The target was the bacterial ribonuclease VapC.

Target sequence: MGVATGLRGFRTGALHQPPAANTRESGAVKPLYLLDTGWIVRHLRGVQAYTETLLKIGAPQLALSILSLAELYEGVYRARDPAAAERAVMTFVSDKTILPITEPITRLFGQERARLRQQNQLIGDIDLLIAATCLAHELILLTTNPRHFERVEGLQIISAPW

Starting minibinder sequence: MKSLKELIKEIEKIIEKQKNKEAQRILKSPLKFANSKRKDALNFAIKMAVDYINKGDVKDKEKLEKLYEEIYKLKQ

A model of the two together, with the target as the first chain:
Amino acid sequence: MGVATGLRGFRTGALHQPPAANTRESGAVKPLYLLDTGWIVRHLRGVQAYTETLLKIGAPQLALSILSLAELYEGVYRARDPAAAERAVMTFVSDKTILPITEPITRLFGQERARLRQQNQLIGDIDLLIAATCLAHELILLTTNPRHFERVEGLQIISAPW
Amino acid sequence: MKSLKELIKEIEKIIEKQKNKEAQRILKSPLKFANSKRKDALNFAIKMAVDYINKGDVKDKEKLEKLYEEIYKLKQ
């Protein structure tokens, strides 16, 4: 199930409260979890269990890849109301760490891609870059689709709300 | 006094007993950070695992909590 498909049923009323972006404690806390796009989409669609897990973890502990933001924008422009969808996405990400693709991440991507290619187990490039971001930053991946990510060596995955 | 490696092995044995794959993943999270420089990550991962233990259907709850407590103390 793609991200763009998940946002077509987007409901603005399911959004959590605006984040407390200016807390001094958030500046001292490093993220522990990286969200994939699917988890974010389920939260934005109002699937309560996913929202509750995010609230339990807390915004300072949450990051996403710049690539997940790119996937969310595809969903925004396919939404019934793109302006409302964009506002929801931007509100959600405003208090989370957004991680860029850096040179160390590209090295991890290349190393892992070569390994997976040799095993005939390639995964999509966006997914592999997200995984490499988790490896570079020592993050736990929150994903709704663990199947492909399970192929990535050293990657810690959580695939259901708790 | 048990070493970090021994504590990790004991936790891994308990994790393998869990019937739910997601329970295994959540309970394994602190082990990712046991040898990491990120003490804050270890402490937070333990907090989340213990919360799961208290709310979920987890085998050997009391033993598992005690092992996490020992790791926490060792890494102070």
């Amino acid at each position: 199930m793609g991200v763009a498909t998940g946002l077509r049923g987007f409901r603005t009323g399911a959004l959590h409260q605006p984040p407390a972006a200016n807390t001094r404690e958030s500046g001292a806390v490093k993220p522990l979890y990286l969200l994939d796009t699917g988890w974010i989409v389920r939260h934005l669609r109002g699937v309560q269990a996913y929202t509750e897990t995010l609230l339990k973890i807390g915004a300072p502990q949450l990051a996403l890849s710049i690539l997940s933001l790119a996937e969310l924008y595809e969903g925004v422009y396919r939404a019934r109301d793109p302006a409302a969808a964009e506002r929801a996405v931007m509100t959600f990400v405003s208090d989370k760490t957004i991680l860029p693709i850096t040179e160390p991440i590209t090295r991890l991507f290349g190393q892992e891609r070569a390994r997976l290619r040799q095993q005939n187990q390639l995964i999509g490039d966006i997914d592999l870059l997200i995984a490499a971001t988790c490896l570079a930053h020592e993050l736990i991946l929150l994903t709704t689709n663990p199947r492909h990510f399970e192929r990535v060596e050293g990657l810690q995955i959580i695939s259901a709300p708790w | 006094m048990k070493s970090l490696k021994e504590l990790i092995k004991e936790i891994e044995k308990i994790i393998e007993k869990q019937k739910n794959k997601e329970a295994q993943r959540i309970l394994k999270s602190p082990l990712k950070f046991a040898n990491s420089k990120r003490k804050d990550a270890l402490n937070f991962a333990i907090k989340m695992a213990v919360d799961y233990i208290n709310k979920g259907d987890v085998k050997d709850k009391e033993k598992l909590e005690k092992l996490y407590e020992e790791i926490y103390k060792l890494k102070q």

All structures and changes in binding described here were computed predictions, not measurements.

When tryptophan was introduced in place of the binder's Arg38, the predicted verdict for binding was severe impairment. From its loop, the arginine had hydrogen-bonded to the backbone of target Lys30 and Pro31. With tryptophan there, the binder could no longer be placed reliably on the target. Exposed backbone probably called for a slender, flexible hydrogen-bond donor, a role that a rigid indole fills poorly.

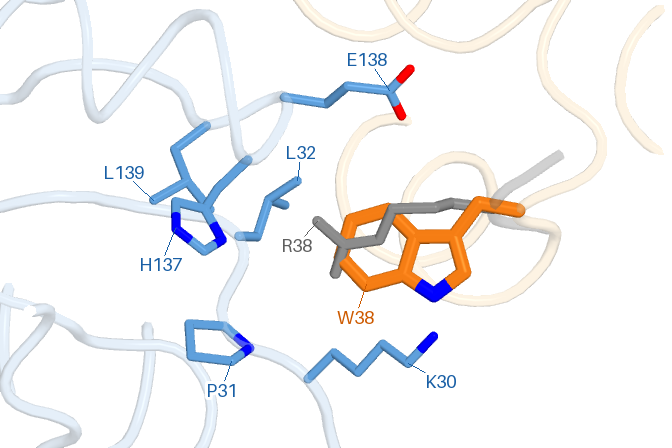
Tryptophan (orange) in place of Arg38 (gray), overlaid on the earlier pose, with target residues including Lys30, Pro31 and Glu138 in blue. The close-ups each come from a single predicted structure, whose polar contacts are dashed; some don't hold up in repeat predictions, and the text doesn't count them.

Phenylalanine in place of Arg38, again in the starting design, seemed highly unfavorable to predicted binding. This mutant also lacked a dependable docked position, and its ring had no donor to offer the backbone of target Lys30 and Pro31. Together, the aromatic replacements suggested that hydrophobic bulk could not stand in for arginine's polar contacts.

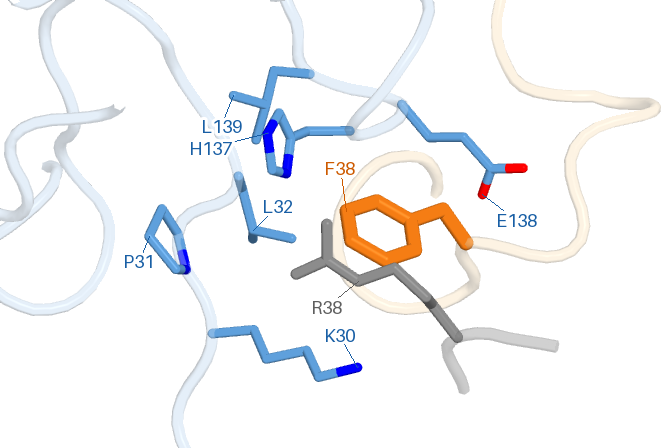
Phenylalanine in place of Arg38, with target Lys30, Pro31, Leu32 and Glu138.

The binder with phenylalanine in place of Lys32 was expected to bind more avidly than the starting design, and it became the running best. On helix 2, the lysine had rested against target Glu138, Ile140 and Gln156 without forming a salt bridge. Phenylalanine kept these neighbors and reached target Leu139, although the binder's adjacent Phe33 lost touch with Glu138. The position apparently served for packing, which a broad ring could do better than a flexible, charged chain.

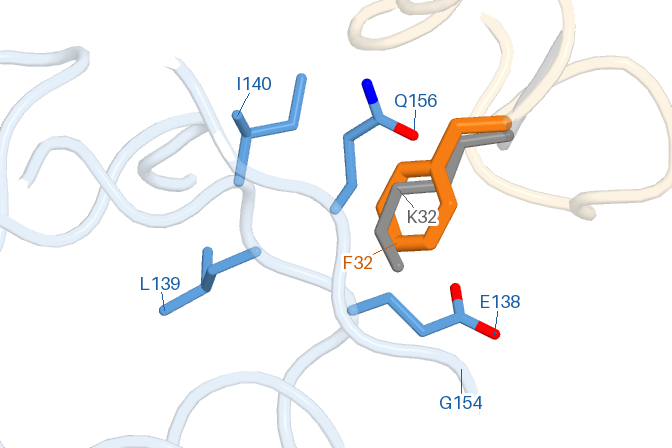
Phenylalanine in place of Lys32, with target Glu138, Leu139, Ile140 and Gln156.

With tyrosine in place of the binder's Phe33, the computed verdict was improvement, and this replacement was also carried forward. The helix 2 ring still lay against target Leu32 and Ile140, but the residue now hydrogen-bonded to the backbone of target Leu32 and Glu138. The binder shifted, bringing its Arg38 against target Lys30 and its Glu69 against target Gly6 and Leu7, while its Phe32 left Leu139. The likeliest source of the gain was the hydroxyl, which could satisfy backbone groups beside a hydrophobic patch without sacrificing the ring's packing.

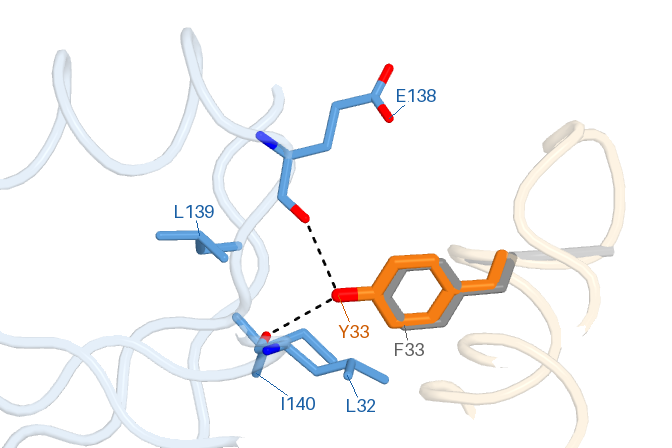
Tyrosine in place of Phe33, with the earlier binder overlaid on the new pose beside target Leu32, Glu138 and Ile140.

Histidine in place of Phe44 appeared unfavorable to modelled binding, and the running best stood. From helix 3, phenylalanine had touched target Pro18, Leu32, Tyr33, Ile57 and Gln61, and histidine retained all but Pro18. The pose also moved, costing the binder its Glu69 contacts and the backbone hydrogen bond between its Arg25 and target Gln156. A smaller, more polar ring was presumably a poorer match for this largely hydrophobic surface.

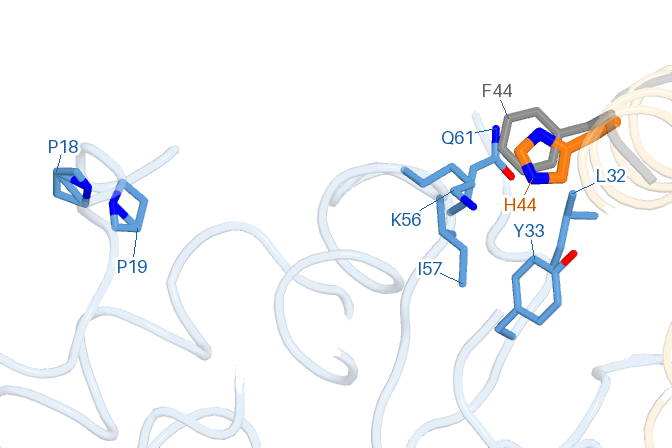
Histidine in place of Phe44, with target Pro18, Leu32, Tyr33, Ile57 and Gln61.

The mutant with lysine in place of Arg25 and tyrosine in place of Phe32, both on helix 2, was predicted to bind more avidly than the running best, and succeeded it. Arg25 had made a salt bridge with target Glu150, a backbone hydrogen bond to Gln156 and contact with Ile157. Lysine gave these up, keeping only the packing against Ile158 and the hydrogen bond to Ser159. Tyr32 stayed against target Glu138 and Gln156 but left Ile140. As the binder resettled, its Arg38 gained a hydrogen bond to the backbone of target His137 and stopped packing against Lys30, and its Glu69 contacts disappeared. With so much lost, the contacts did not readily explain the gain, and this mutant alone could not assign it to either replacement.

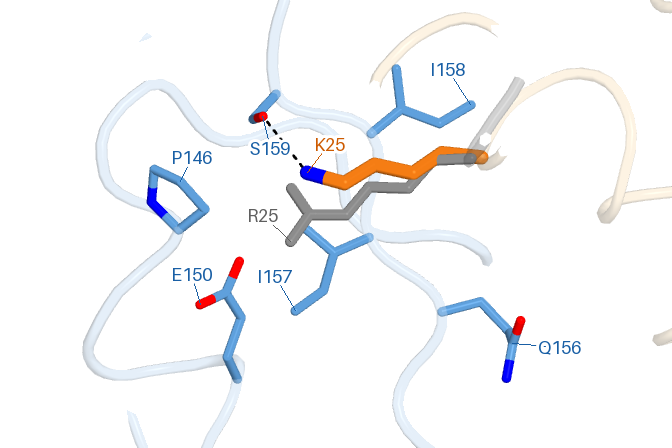
Lysine in place of Arg25, with target Glu150, Gln156, Ile157, Ile158 and Ser159.

When phenylalanine was introduced in place of the new Lys25, the predicted result was severe impairment, so lysine stayed. The ring still met target Ile158 but could not hydrogen-bond to Ser159. The binder's Glu22, about a helical turn away, also lost its packing and hydrogen bonds with that serine. Position 25 thus seemed to support a local polar network, which either lysine or arginine could maintain.

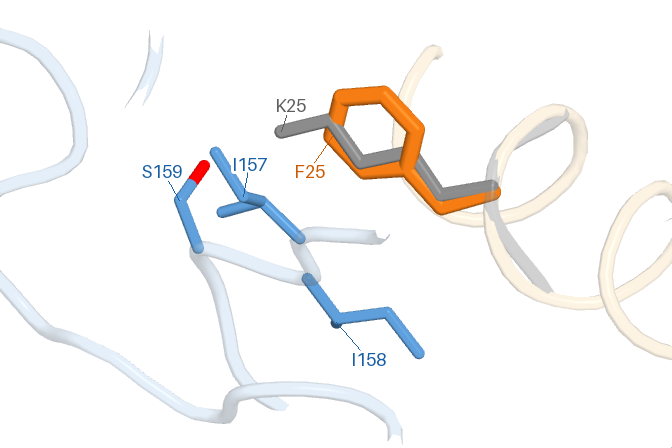
Phenylalanine in place of Lys25, with the earlier binder overlaid on the new pose beside target Ile157, Ile158 and Ser159.

Histidine in place of Asp51, on helix 3, seemed strongly unfavorable to computed binding and was not kept. The aspartate had formed a salt bridge with target Lys56 in the starting design, but had no lasting contact in the running best. Histidine lay against Lys56, so the contacts alone did not account for the loss. One possibility was that the negative charge had helped at a distance, offsetting repulsion between the binder's Lys55 and the target's Lys56.

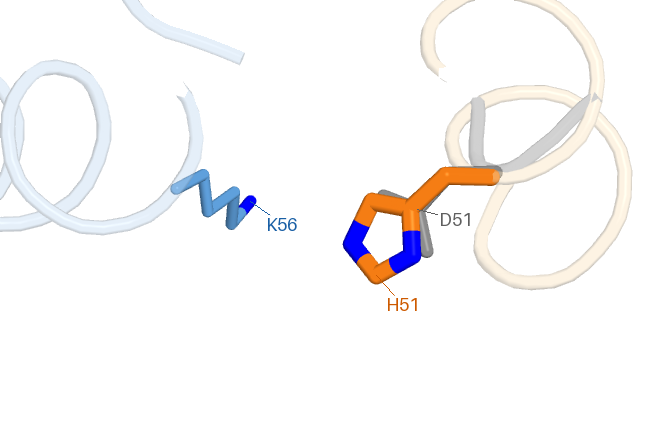
Histidine in place of Asp51, with target Lys56.

The binder with valine in place of Ser29 was expected to bind about as avidly as the running best, which remained unchanged. This helix 2 serine had only grazed target Ile140 and Ile158. Valine settled against Ile140, as did the binder's Tyr32, while its Phe44 lost contact with target Tyr33. There appeared to be room for a small hydrophobic group, but no net reward for it.

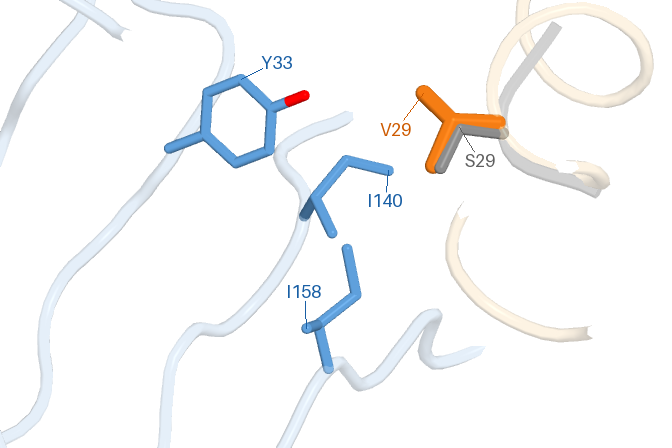
Valine in place of Ser29, with target Tyr33, Ile140 and Ile158.

With isoleucine in place of Ser36 and glutamine in place of Met48, the modelled verdict was severe impairment, and neither was retained. The loop serine had hydrogen-bonded to target Glu138, and the helix 3 methionine had lain against target Lys56, Ile57 and Trp162. No trustworthy arrangement of the complex emerged for the mutant. Removing the hydroxyl or bringing an amide onto a hydrophobic surface could each have been harmful, but their effects could not be separated.

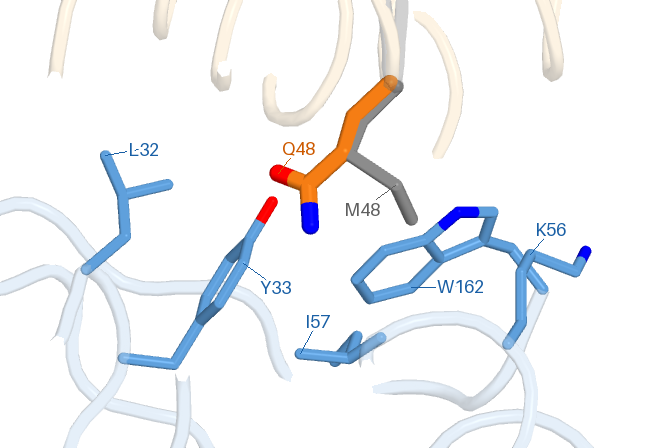
Glutamine in place of Met48, overlaid on the earlier pose, with target Lys56, Ile57 and Trp162.

Lysine in place of Tyr32 together with phenylalanine in place of Tyr33 appeared highly unfavorable to predicted binding, and the binder kept its tyrosines. These replacements restored the starting residues. Both positions packed against the same target neighbors as in the running best, but the hydrogen bonds from position 33 to the backbone of target Leu32 and Glu138 vanished. That loss plausibly contributed, although the earlier benefit of a ring at position 32 suggested that both reversions had a cost.

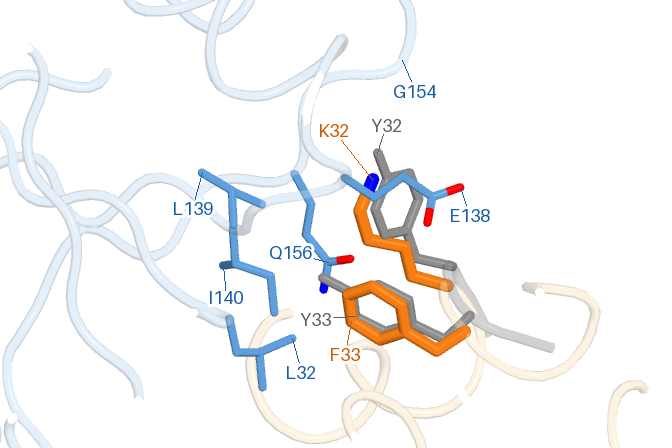
Lysine in place of Tyr32 and phenylalanine in place of Tyr33, with target Leu32, Glu138, Ile140 and Gln156.

The binder with phenylalanine in place of Tyr32 was predicted to bind about as avidly as the running best, and did not displace it. The ring kept target Glu138 and Gln156 and regained Ile140, while the binder's Arg38 lost its hydrogen bond to the backbone of target His137. The hydroxyl at position 32 therefore looked dispensable. By inference, the earlier gain from changing positions 25 and 32 together owed more to lysine in place of Arg25.

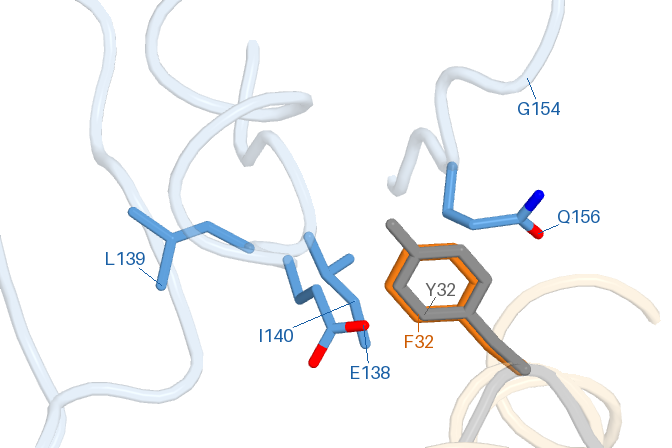
Phenylalanine in place of Tyr32, with target Glu138, Ile140 and Gln156.

When threonine was introduced in place of Ser3, the computed verdict was essentially no change, and serine remained. Neither side chain made lasting contact with the target from this loop near the binder's amino terminus, so a conservative replacement presumably had little to disturb.

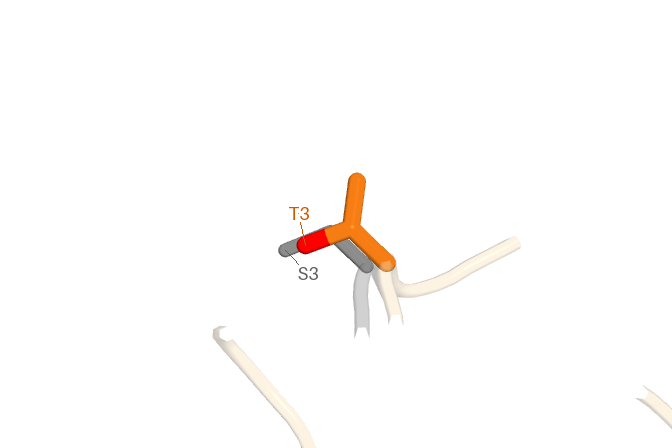
Threonine in place of Ser3, with no target residue near enough to be drawn.

Leucine in place of Ser29 seemed very unfavorable to modelled binding and was not carried forward. Like valine, it rested on target Ile140, which serine had only brushed. The binder's Tyr32, however, lost contact with target Glu138, and the separation of binder Lys55 from the like charge of target Lys56 evidently did not compensate. Since valine had been tolerated, the trouble probably lay in leucine's greater length rather than its hydrophobicity.

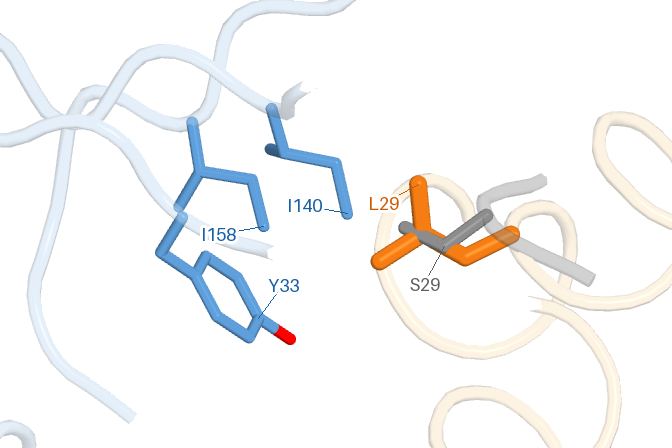
Leucine in place of Ser29, with target Tyr33, Ile140 and Ile158.

The mutant with histidine in place of Phe44, this time alongside Lys25 and Tyr32, was expected to bind less avidly than the running best, so phenylalanine stayed. Histidine held on to target Leu32 and Gln61 but lost target Tyr33 and Ile57. Different contacts suffered than in the earlier histidine mutant, yet the outcome was the same, strengthening the inference that this site preferred a nonpolar ring.

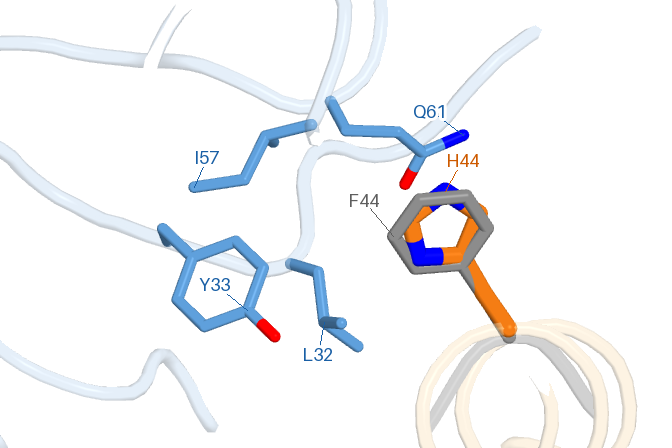
Histidine in place of Phe44, with target Leu32, Tyr33, Ile57 and Gln61.

With isoleucine in place of Ala41, the predicted verdict was severe impairment, and the running best was retained. The alanine, on helix 3, had made only glancing contact with target Leu32, and the mutant could not be positioned with any certainty. A bulky, branched side chain may have crowded a place where the proteins approached closely, though there were no reliable new contacts to confirm this.

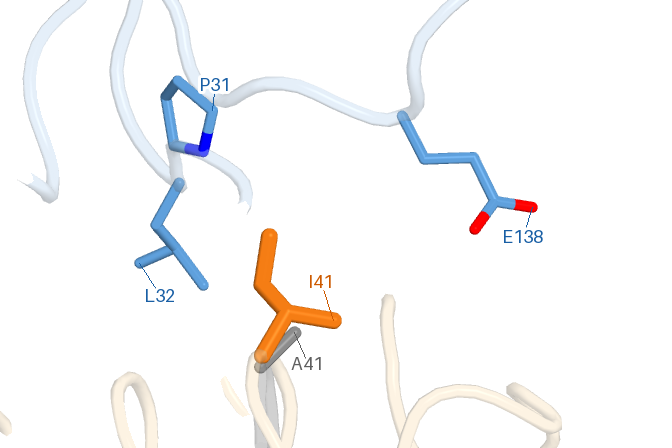
Isoleucine in place of Ala41, overlaid on the earlier pose, with target Pro31, Leu32 and Glu138.

The best design overall carried lysine in place of Arg25, tyrosine in place of Lys32 and tyrosine in place of Phe33. It was predicted to bind far better than the starting design, and its interface was modelled with confidence.

Final sequence: MKSLKELIKEIEKIIEKQKNKEAQKILKSPLYYANSKRKDALNFAIKMAVDYINKGDVKDKEKLEKLYEEIYKLKQ

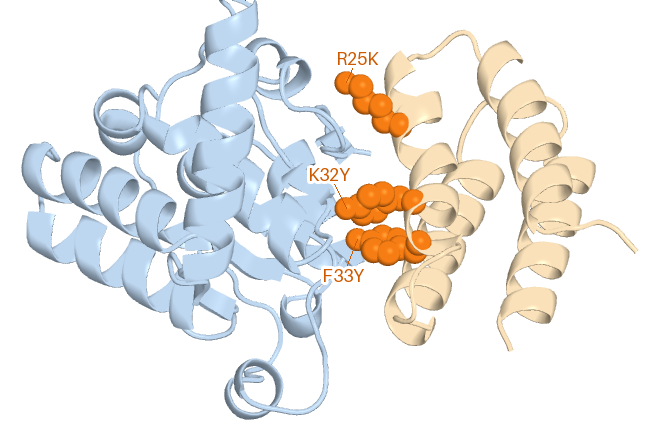
The whole final complex, with the target in pale blue, the binder in pale orange and the side chains that differ from the start as orange spheres.

Against VapC, the predictions favored a binder that combined aromatic packing with hydrogen bonds to the target's backbone. On helix 2, this meant phenylalanine or tyrosine at position 32, against target Glu138 and Gln156, and tyrosine at position 33, reaching the backbone of target Leu32 and Glu138. At position 25, lysine was apparently preferred to arginine, and joined the binder's Glu22 in engaging target Ser159. The predictions also favored keeping arginine at loop position 38, for the backbone around target Lys30 and Pro31, and phenylalanine at position 44, for the patch around target Leu32, Tyr33 and Ile57. The binder's Ile26, Met48 and Tyr52 covered target Trp162, and its Ser36 bonded to target Glu138, though none of these was varied alone.

The predictions disfavored the aromatic replacements at binder positions 25 and 38, histidine in place of Phe44 or Asp51, and the joint loss of Ser36 and Met48. They also favored keeping positions 29 and 41 small, since light contact with the target did not appear to mean room for a large side chain.